# Side-chain changes in a minibinder against a Cyclophyllidea C2 domain

An exposed β-strand offers a binder a row of backbone hydrogen bonds, but its side chains must be accommodated too. The site considered here, on a C2 domain-containing protein from Cyclophyllidea, was made largely of strands in which aromatic and aliphatic groups lay close to charges of both signs. All structures and binding effects were computed, and none was measured.

Target sequence: MPILCIEVKEARLQGFNSSVAVIVALDINGAKSFTRTLTGSNPIWNEEFSYELDNLEGGVLLEVQLKGFLRRRTIGAYYIPIKKVRRSPSTSRHPSWVALGAEVKLRNGRIVGTQGPTKNFLFLDVWVALDRDLSNTFRIASSYENGGIGQLDGYMGFC

Starting 70-residue binder: RKRPMLFLEIRKTLSGSLTVFASLGDEDDADGRGSRDLNPSSRRDPDDPDSYTINVRVDGRTVPVPVRLP

In silico complex, binder last:
């Protein structure tokens, strides 16, 4: 089962002050994820996301968004079809800066890319990991109360 | 009377890449049958390769879960 891996490392935003609140929204064939919120024009997340894939159809949409008082506003987007994502051993990382487009481009209701240049950039790595690495599985349970976790209980297992 | 529980299943490769499945349920939901809209991500400690922070989103808040995955 292929694993789609995404590392969202940082953004470089032009025309925004040090107090803007920034997230990166990820949409992989309808599965939505978000980075944590950071402030400023050069947020550094270094957050990793992984998705088990049933097939290589569809794509990865990343949107850099400003969190305003009333709503979020997308200031740049990047799209890559999963079929165009490199396949790599999970030990190799090749992050790069990608230019963000202003708008998502649709064809027949499906995302095919972005359009409209911006001066905003995202530093990221996207790859499909093959199931060649050995792995350990950890199962952790914690009580959740008052917005936080309690005592962790866990064990290690192998797939 | 049942307490909410956060369940994580984490697959760690030898390179330190993680696949995280997270669910929120009660004491009876240990098999991951609880709510799964938790938006998990991970961050590795740059100074300790076995230490990670798993971030989950619960009720619009990011809940950090520090874990040690040897």
């Amino acid at each position: 089962m292929p694993i789609l891996c995404i590392e969202v490392k940082e953004a470089r935003l032009q025309g925004f002050n040090s107090s803007v609140a920034v997230i990166v929204a990820l949409d992989i064939n309808g599965a939505k994820s978000f980075t944590r919120t950071l402030t400023g024009s050069n947020p550094i997340w270094n957050e990793e996301f992984s998705y088990e894939l049933d097939n290589l159809e569809g794509g990865v949409l990343l949107e850099v968004q400003l969190k305003g008082f009333l709503r979020r506003r997308t200031i740049g987007a990047y799209y890559i079809p999963i079929k165009k994502v490199r396949r790599s051993p999970s030990t190799s990382r090749h992050p790069s800066w990608v230019a963000l487009g202003a708008e998502v481009k649709l064809r027949n209701g499906r995302i095919v890319g972005t359009q409209g240049p911006t001066k905003n950039f995202l530093f990221l790595d996207v790859w499909v990991a093959l199931d060649r690495d050995l792995s350990n599985t950890f199962r952790i349970a914690s009580s959740y109360e008052n917005g936080g976790i309690g005592q962790l209980d866990g064990y290690m297992g192998f797939c | 009377r049942k307490r909410p529980m956060l369940f994580l299943e984490i697959r760690k490769t030898l390179s330190g890449s993680l696949t995280v499945f997270a669910s929120l349920g009660d004491e009876d939901d240990a098999d991951g049958r609880g709510s799964r809209d938790l938006n998990p991500s991970s961050r590795r400690d740059p100074d300790d390769p076995d230490s990670y922070t798993i971030n989950v989103r619960v009720d619009g808040r990011t809940v950090p879960v520090p874990v040690r995955l040897p």

The binder's first strand ran along target residues 136–144, and its fourth paired with target Glu48. Each mutant was built on the working design, the best up to that point, and compared with it. Residues belong to the binder unless assigned to the target.

## The paired strands and the binder's tail

The first mutant combined L8E and S41H. Leu8 had paired through its backbone with target Ile140, while Ser41 had hydrogen-bonded to target Glu47 and rested against target Phe49. The mutant was predicted to be a far weaker hit than the starting design, and it could not be placed reliably on the target. A charge in a hydrophobic strand position or a ring in place of a small hydroxyl could have been responsible.

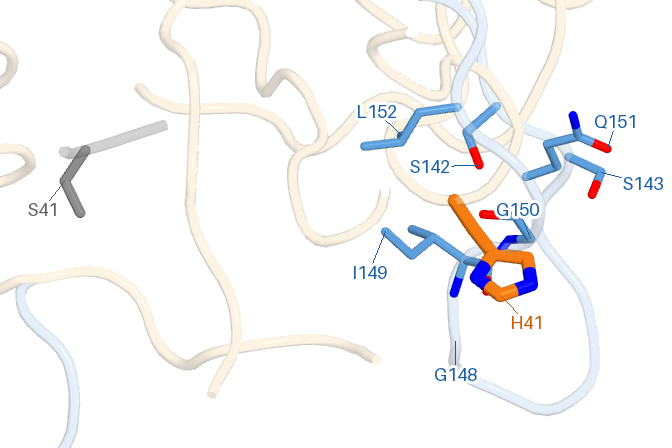
S41H, overlaid on the earlier design's pose, with target Ser142, Ser143 and Gly148–Leu152; old side chains are gray, new ones orange and target residues blue. These views use one predicted model apiece and draw its polar contacts as dashes; the description keeps to bonds found in a majority of the models.

T13R replaced a threonine that only grazed target Ser90, Leu134 and Ser135. The change tightened predicted binding and was carried forward. Arg13 hydrogen-bonded to target Ser50 and lay against target Asp133, while Arg11 gained a salt bridge to target Glu52. A long cationic side chain probably suited this acidic neighbourhood.

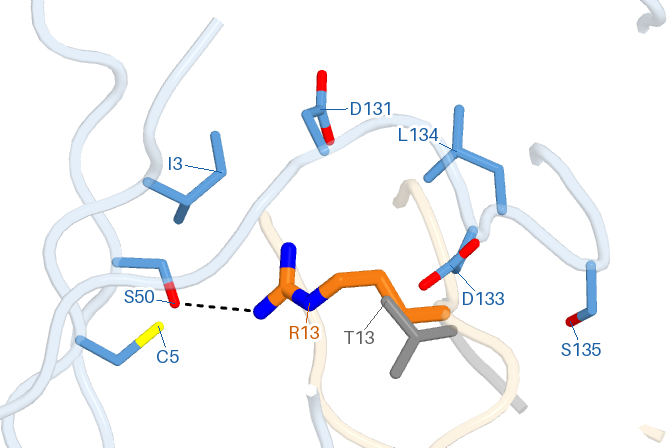
T13R with target Ser50, Asp131 and Asp133.

R68L altered a last-strand residue that had no persistent target contact. The mutant was modelled to engage the target about as tightly as the working design and was not kept. Leu68 also stayed out of the interface, which would explain the tolerance.

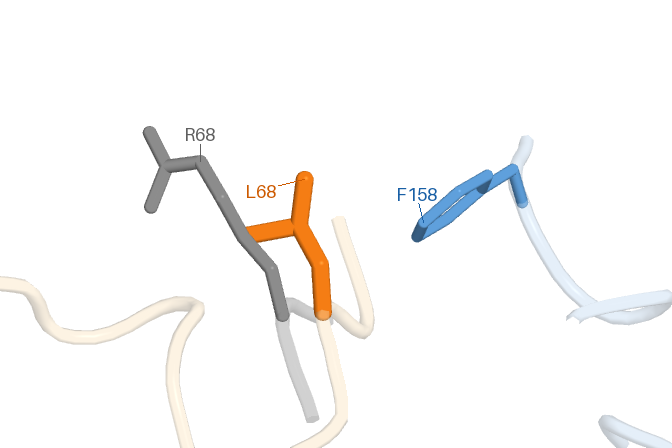
R68L with target Phe158.

## The target's Phe34 face and acidic flank

F21Y and R57F were introduced together. Phe21, in the second strand, had rested on target Glu52; Arg57, in the fifth, had touched target Phe34 close to the like charges of target Lys67 and Arg72. Versus the working design, the mutant was predicted to bind better, and both changes were retained. Tyr21 added a hydrogen bond to target Glu52, and Phe57 met target Ile23 and Phe34, although Arg13 lost its bond to target Ser50. The new hydroxyl, the hydrophobic contact and relief of repulsion were all plausible contributors, but neither change was tested alone.

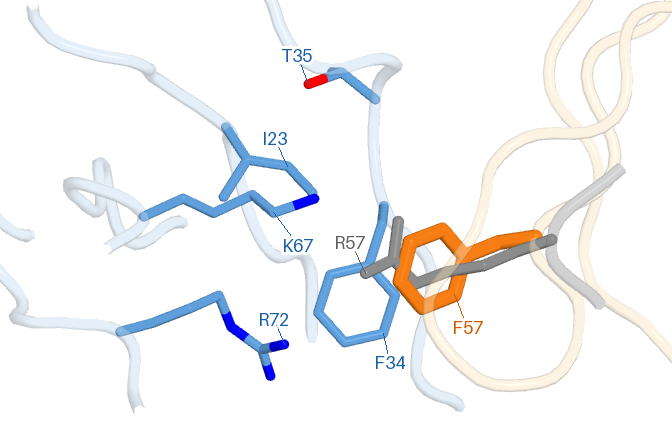
R57F with target Ile23, Phe34, Lys67 and Arg72.

N39P changed a loop asparagine that hydrogen-bonded to the backbone of target Lys32 and touched target Ser33. The computed result was far worse than for the working design, with no dependable bound arrangement. Proline cannot donate a hydrogen bond and restricts the backbone, either of which might have disrupted this loop.

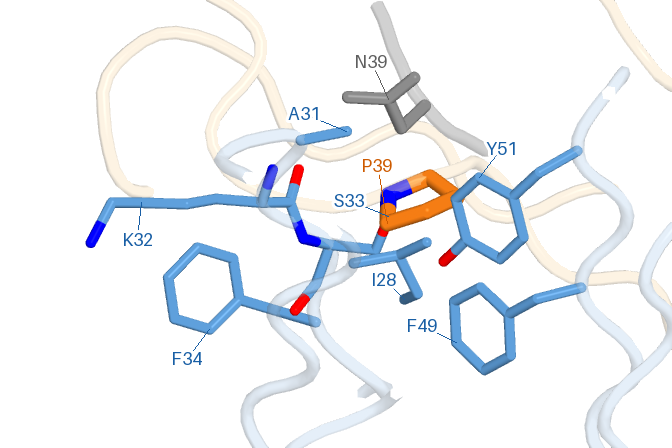
N39P, overlaid on the earlier design's pose, with target Lys32, Ser33 and Phe34.

The next mutant carried R13K and F57R. Arg13 had lain against target Asp133, and Phe57 against target Ile23 and Phe34. It was a weaker predicted hit than the working design. Lys13 kept the contact with target Asp133, but Arg57 lost target Ile23 and again approached target Arg72. This was consistent with a preference for an uncharged ring at 57, though the lysine could also have contributed.

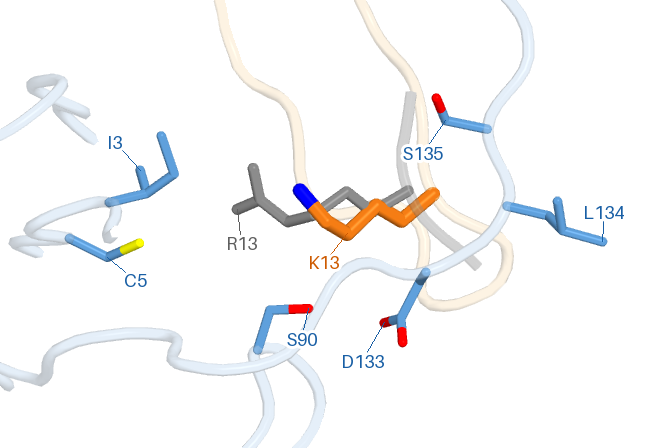
R13K with target Asp133, Leu134 and Ser135.

## Side chains along the strand edges

T19I replaced a second-strand threonine that made only slight contact with target Ile3 and Ser50. Engineered into the working design, it roughly preserved predicted binding and was not adopted. Ile19 settled against target Ile3, but this hydrophobic contact apparently added little.

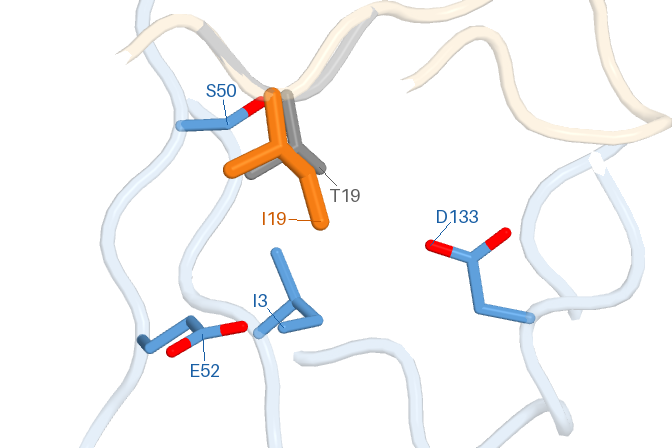
T19I with target Ile3 and Ser50.

F7N removed a first-strand ring that covered target Ala141. The mutant was expected to engage the target less tightly than the working design. Asn7 only brushed target Ile140 and Ala141, suggesting that a small polar group could not replace the ring's nonpolar surface.

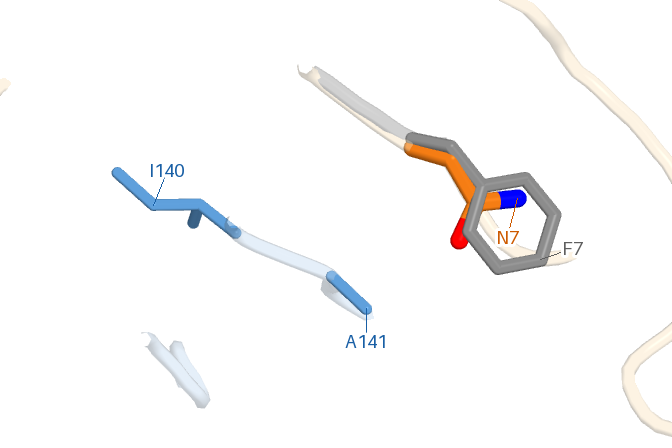
F7N with target Ile140 and Ala141.

R43D reversed the charge of a fourth-strand arginine that touched target Asn46 and, despite their like charges, target Arg36. Versus the working design, it was predicted to bind worse. Asp43 formed a salt bridge with target Arg36 but gave up the arginine's packing. That packing may have been worth more than an exposed ion pair, and the nearby target Glu47 may have disfavoured another acid.

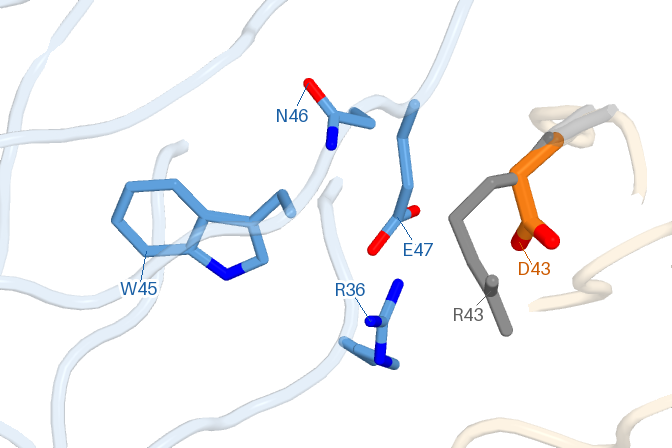
R43D with target Arg36, Asn46 and Glu47.

L18W enlarged a second-strand residue whose backbone hydrogen-bonded to target Ser50. The calculation placed this mutant below the working design. Trp18 reached target Phe138, but the backbone bond disappeared, as did the contact between Phe57 and target Ile23. The bulky ring probably shifted the strand.

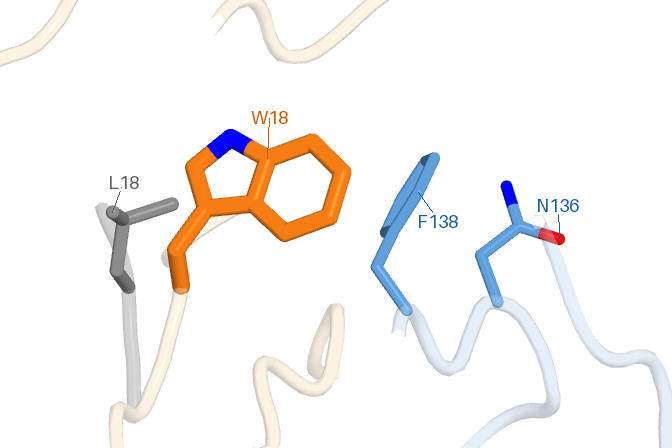
L18W with target Asn136 and Phe138.

## The target's long strand, Leu134 to Tyr144

R11Y replaced a first-strand arginine that by then only skimmed target Glu52 and Ser135–Thr137. The mutant was a comparable hit to the working design in the prediction and was set aside. Tyr11 lay against target Leu134 and Thr137, while Glu9 lost target Thr137 and Arg13 lost target Asp133. Gains and losses may have cancelled.

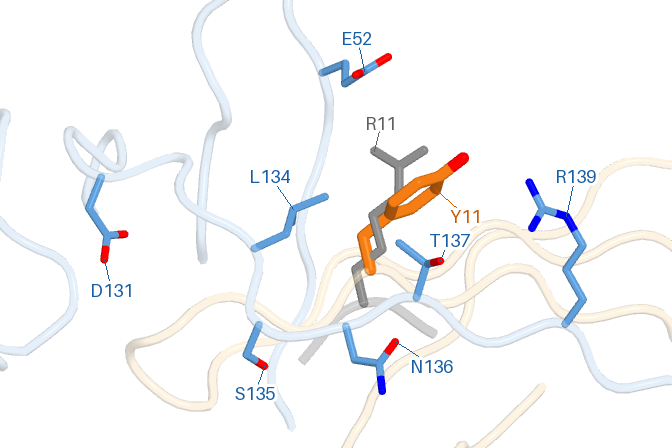
R11Y with target Leu134 and Thr137.

P70Y changed the terminal proline, which sat against target Phe138. It loosened predicted binding. Tyr70 made only glancing contact with target Phe138, Phe158 and Cys159, so the compact proline ring seemed the better fit.

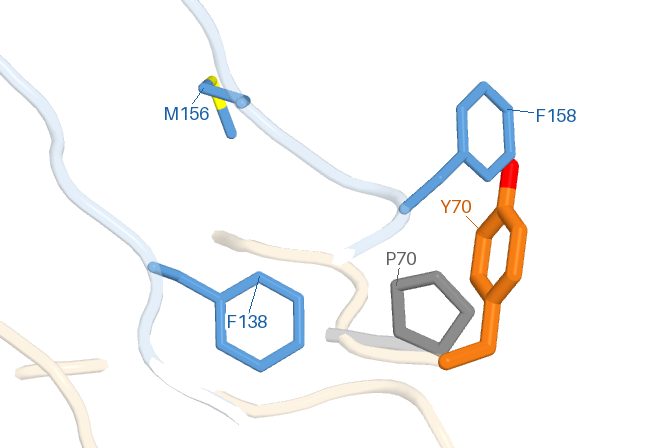
P70Y with target Phe138 and Phe158.

L6I and V65I were combined. Leu6 had paired through its backbone with target Ser142, and Val65, in the last strand, had touched target Ile149 and Leu152. The mutant was modelled to engage the target about as tightly as the working design, and neither change was kept. Ile6 preserved the pairing and reached target Tyr144, while Ile65 moved to target Ser142. These conservative changes appeared to redistribute packing without net benefit.

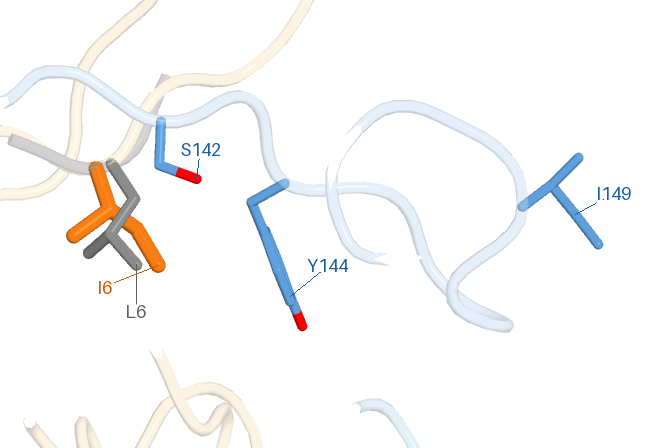
L6I with target Ser142, Tyr144 and Ile149.

## The binder's first three strands

D37I replaced a third-strand aspartate with no lasting target contact. Versus the working design, it was predicted to bind better and was carried forward. Ile37 did not contact the target either. Elsewhere, Ser15 exchanged target Thr91 for Ser90 and hydrogen-bonded to target Asp131, while Arg13 lost target Asp133 and Arg43 its packing against target Arg36. The contacts did not clearly explain the gain, although isoleucine favours β-strands and may have steadied the binder's fold.

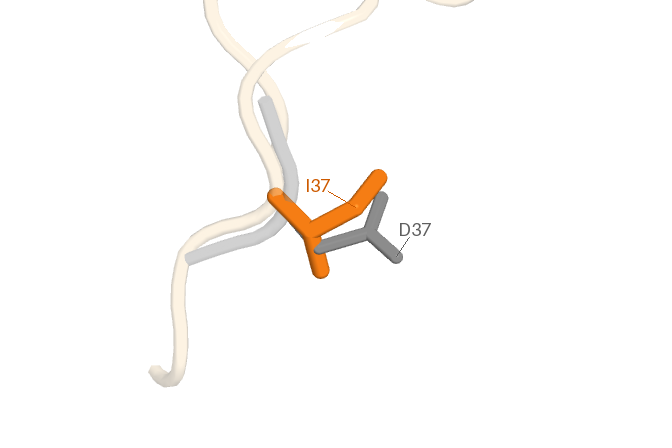
D37I, with no target residue near enough to be drawn.

L14I altered the loop after the first strand, where Leu14 paired through its backbone with target Asp133 and touched target Asp133–Ser135. The computed outcome was about equivalent, and the working design stood. Ile14 retained only target Leu134, but a salt bridge between Arg13 and target Asp133 may have compensated.

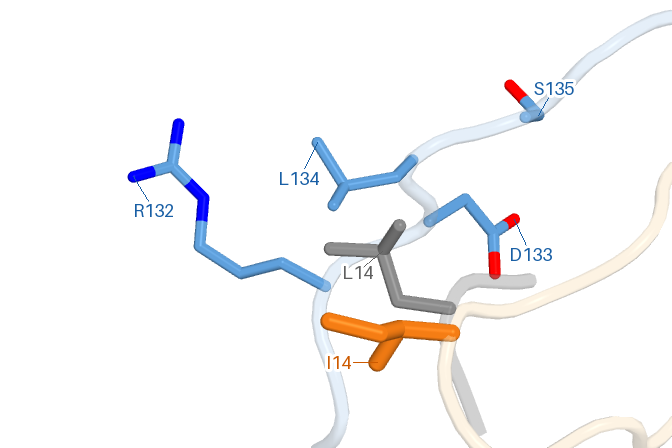
L14I with target Asp133, Leu134 and Ser135.

L8W and E9A changed adjacent first-strand residues. Leu8 had paired with target Ile140, and Glu9 had touched target Thr137 and formed a salt bridge with target Arg139. The mutant was a far weaker predicted hit than the working design. Trp8 contacted target Ile140 and hydrogen-bonded to target Ser142, but its backbone pairing was gone, as was that of Lys12 with target Ser135. Ala9 scarcely reached target Arg139. Distorted pairing and the missing salt bridge were both likely costs, which this mutant could not separate.

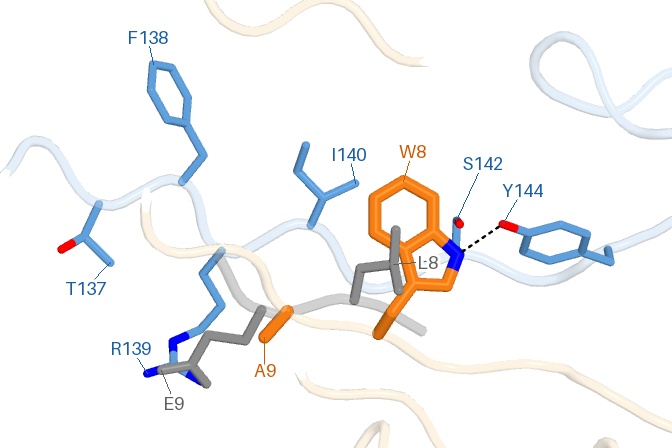
L8W and E9A with target Thr137, Arg139, Ile140 and Ser142.

L18F put a ring at the leucine whose backbone bonded to target Ser50. The change loosened predicted binding. Phe18 only grazed target Phe138, the backbone bond was lost, and Ser15 and Ser17 lost hydrogen bonds to target Asp131 and Glu48, respectively. As with tryptophan, an aromatic group here seemed to displace the strand.

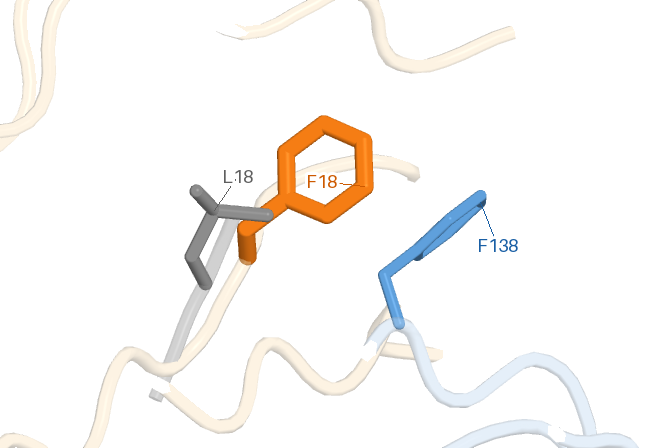
L18F with target Phe138.

## The assembled interface

The best design carried T13R, F21Y, D37I and R57F. It was predicted to bind far better than the starting design, with a confidently modelled interface in which Arg13 now formed a salt bridge with target Asp131.

Final binder: RKRPMLFLEIRKRLSGSLTVYASLGDEDDADGRGSRILNPSSRRDPDDPDSYTINVFVDGRTVPVPVRLP

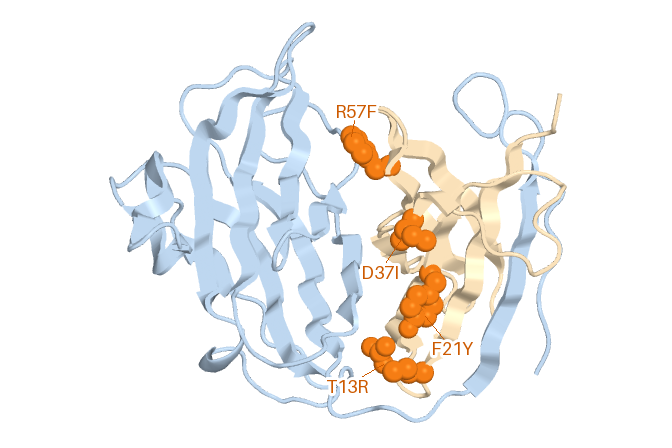
The final complex, with the target pale blue, the binder pale orange and the changed side chains as orange spheres.

## What the target wants from a binder

The predictions favoured continuous backbone pairing between binder residues 4–14 and target residues 133–144, supported by bonds from Ser42 and Leu18 to target Glu48 and Ser50. Nonpolar groups suited the target's hydrophobic patches: Phe7 over target Ala141, Pro70 against target Phe138 and, on the evidence of paired changes, Phe57 beside target Ile23 and Phe34. Polar positions were best served by Arg13 at the target's acidic loop and Asn39 at target Lys32, and probably by Tyr21 at target Glu52 and Glu9 opposite target Arg139. Isoleucine was favoured at 37, outside the interface, while positions 11, 14, 19 and 68 tolerated the alternatives tried.

The predictions disfavoured aromatic rings at 18, proline at 39, asparagine at 7, tyrosine at 70 and aspartate at 43, even with its salt bridge. Both double mutants that replaced Leu8 fared very poorly, so that leucine is best left in place along with Glu9 and Ser41. New side-chain contacts generally did not repay the loss of backbone hydrogen bonds.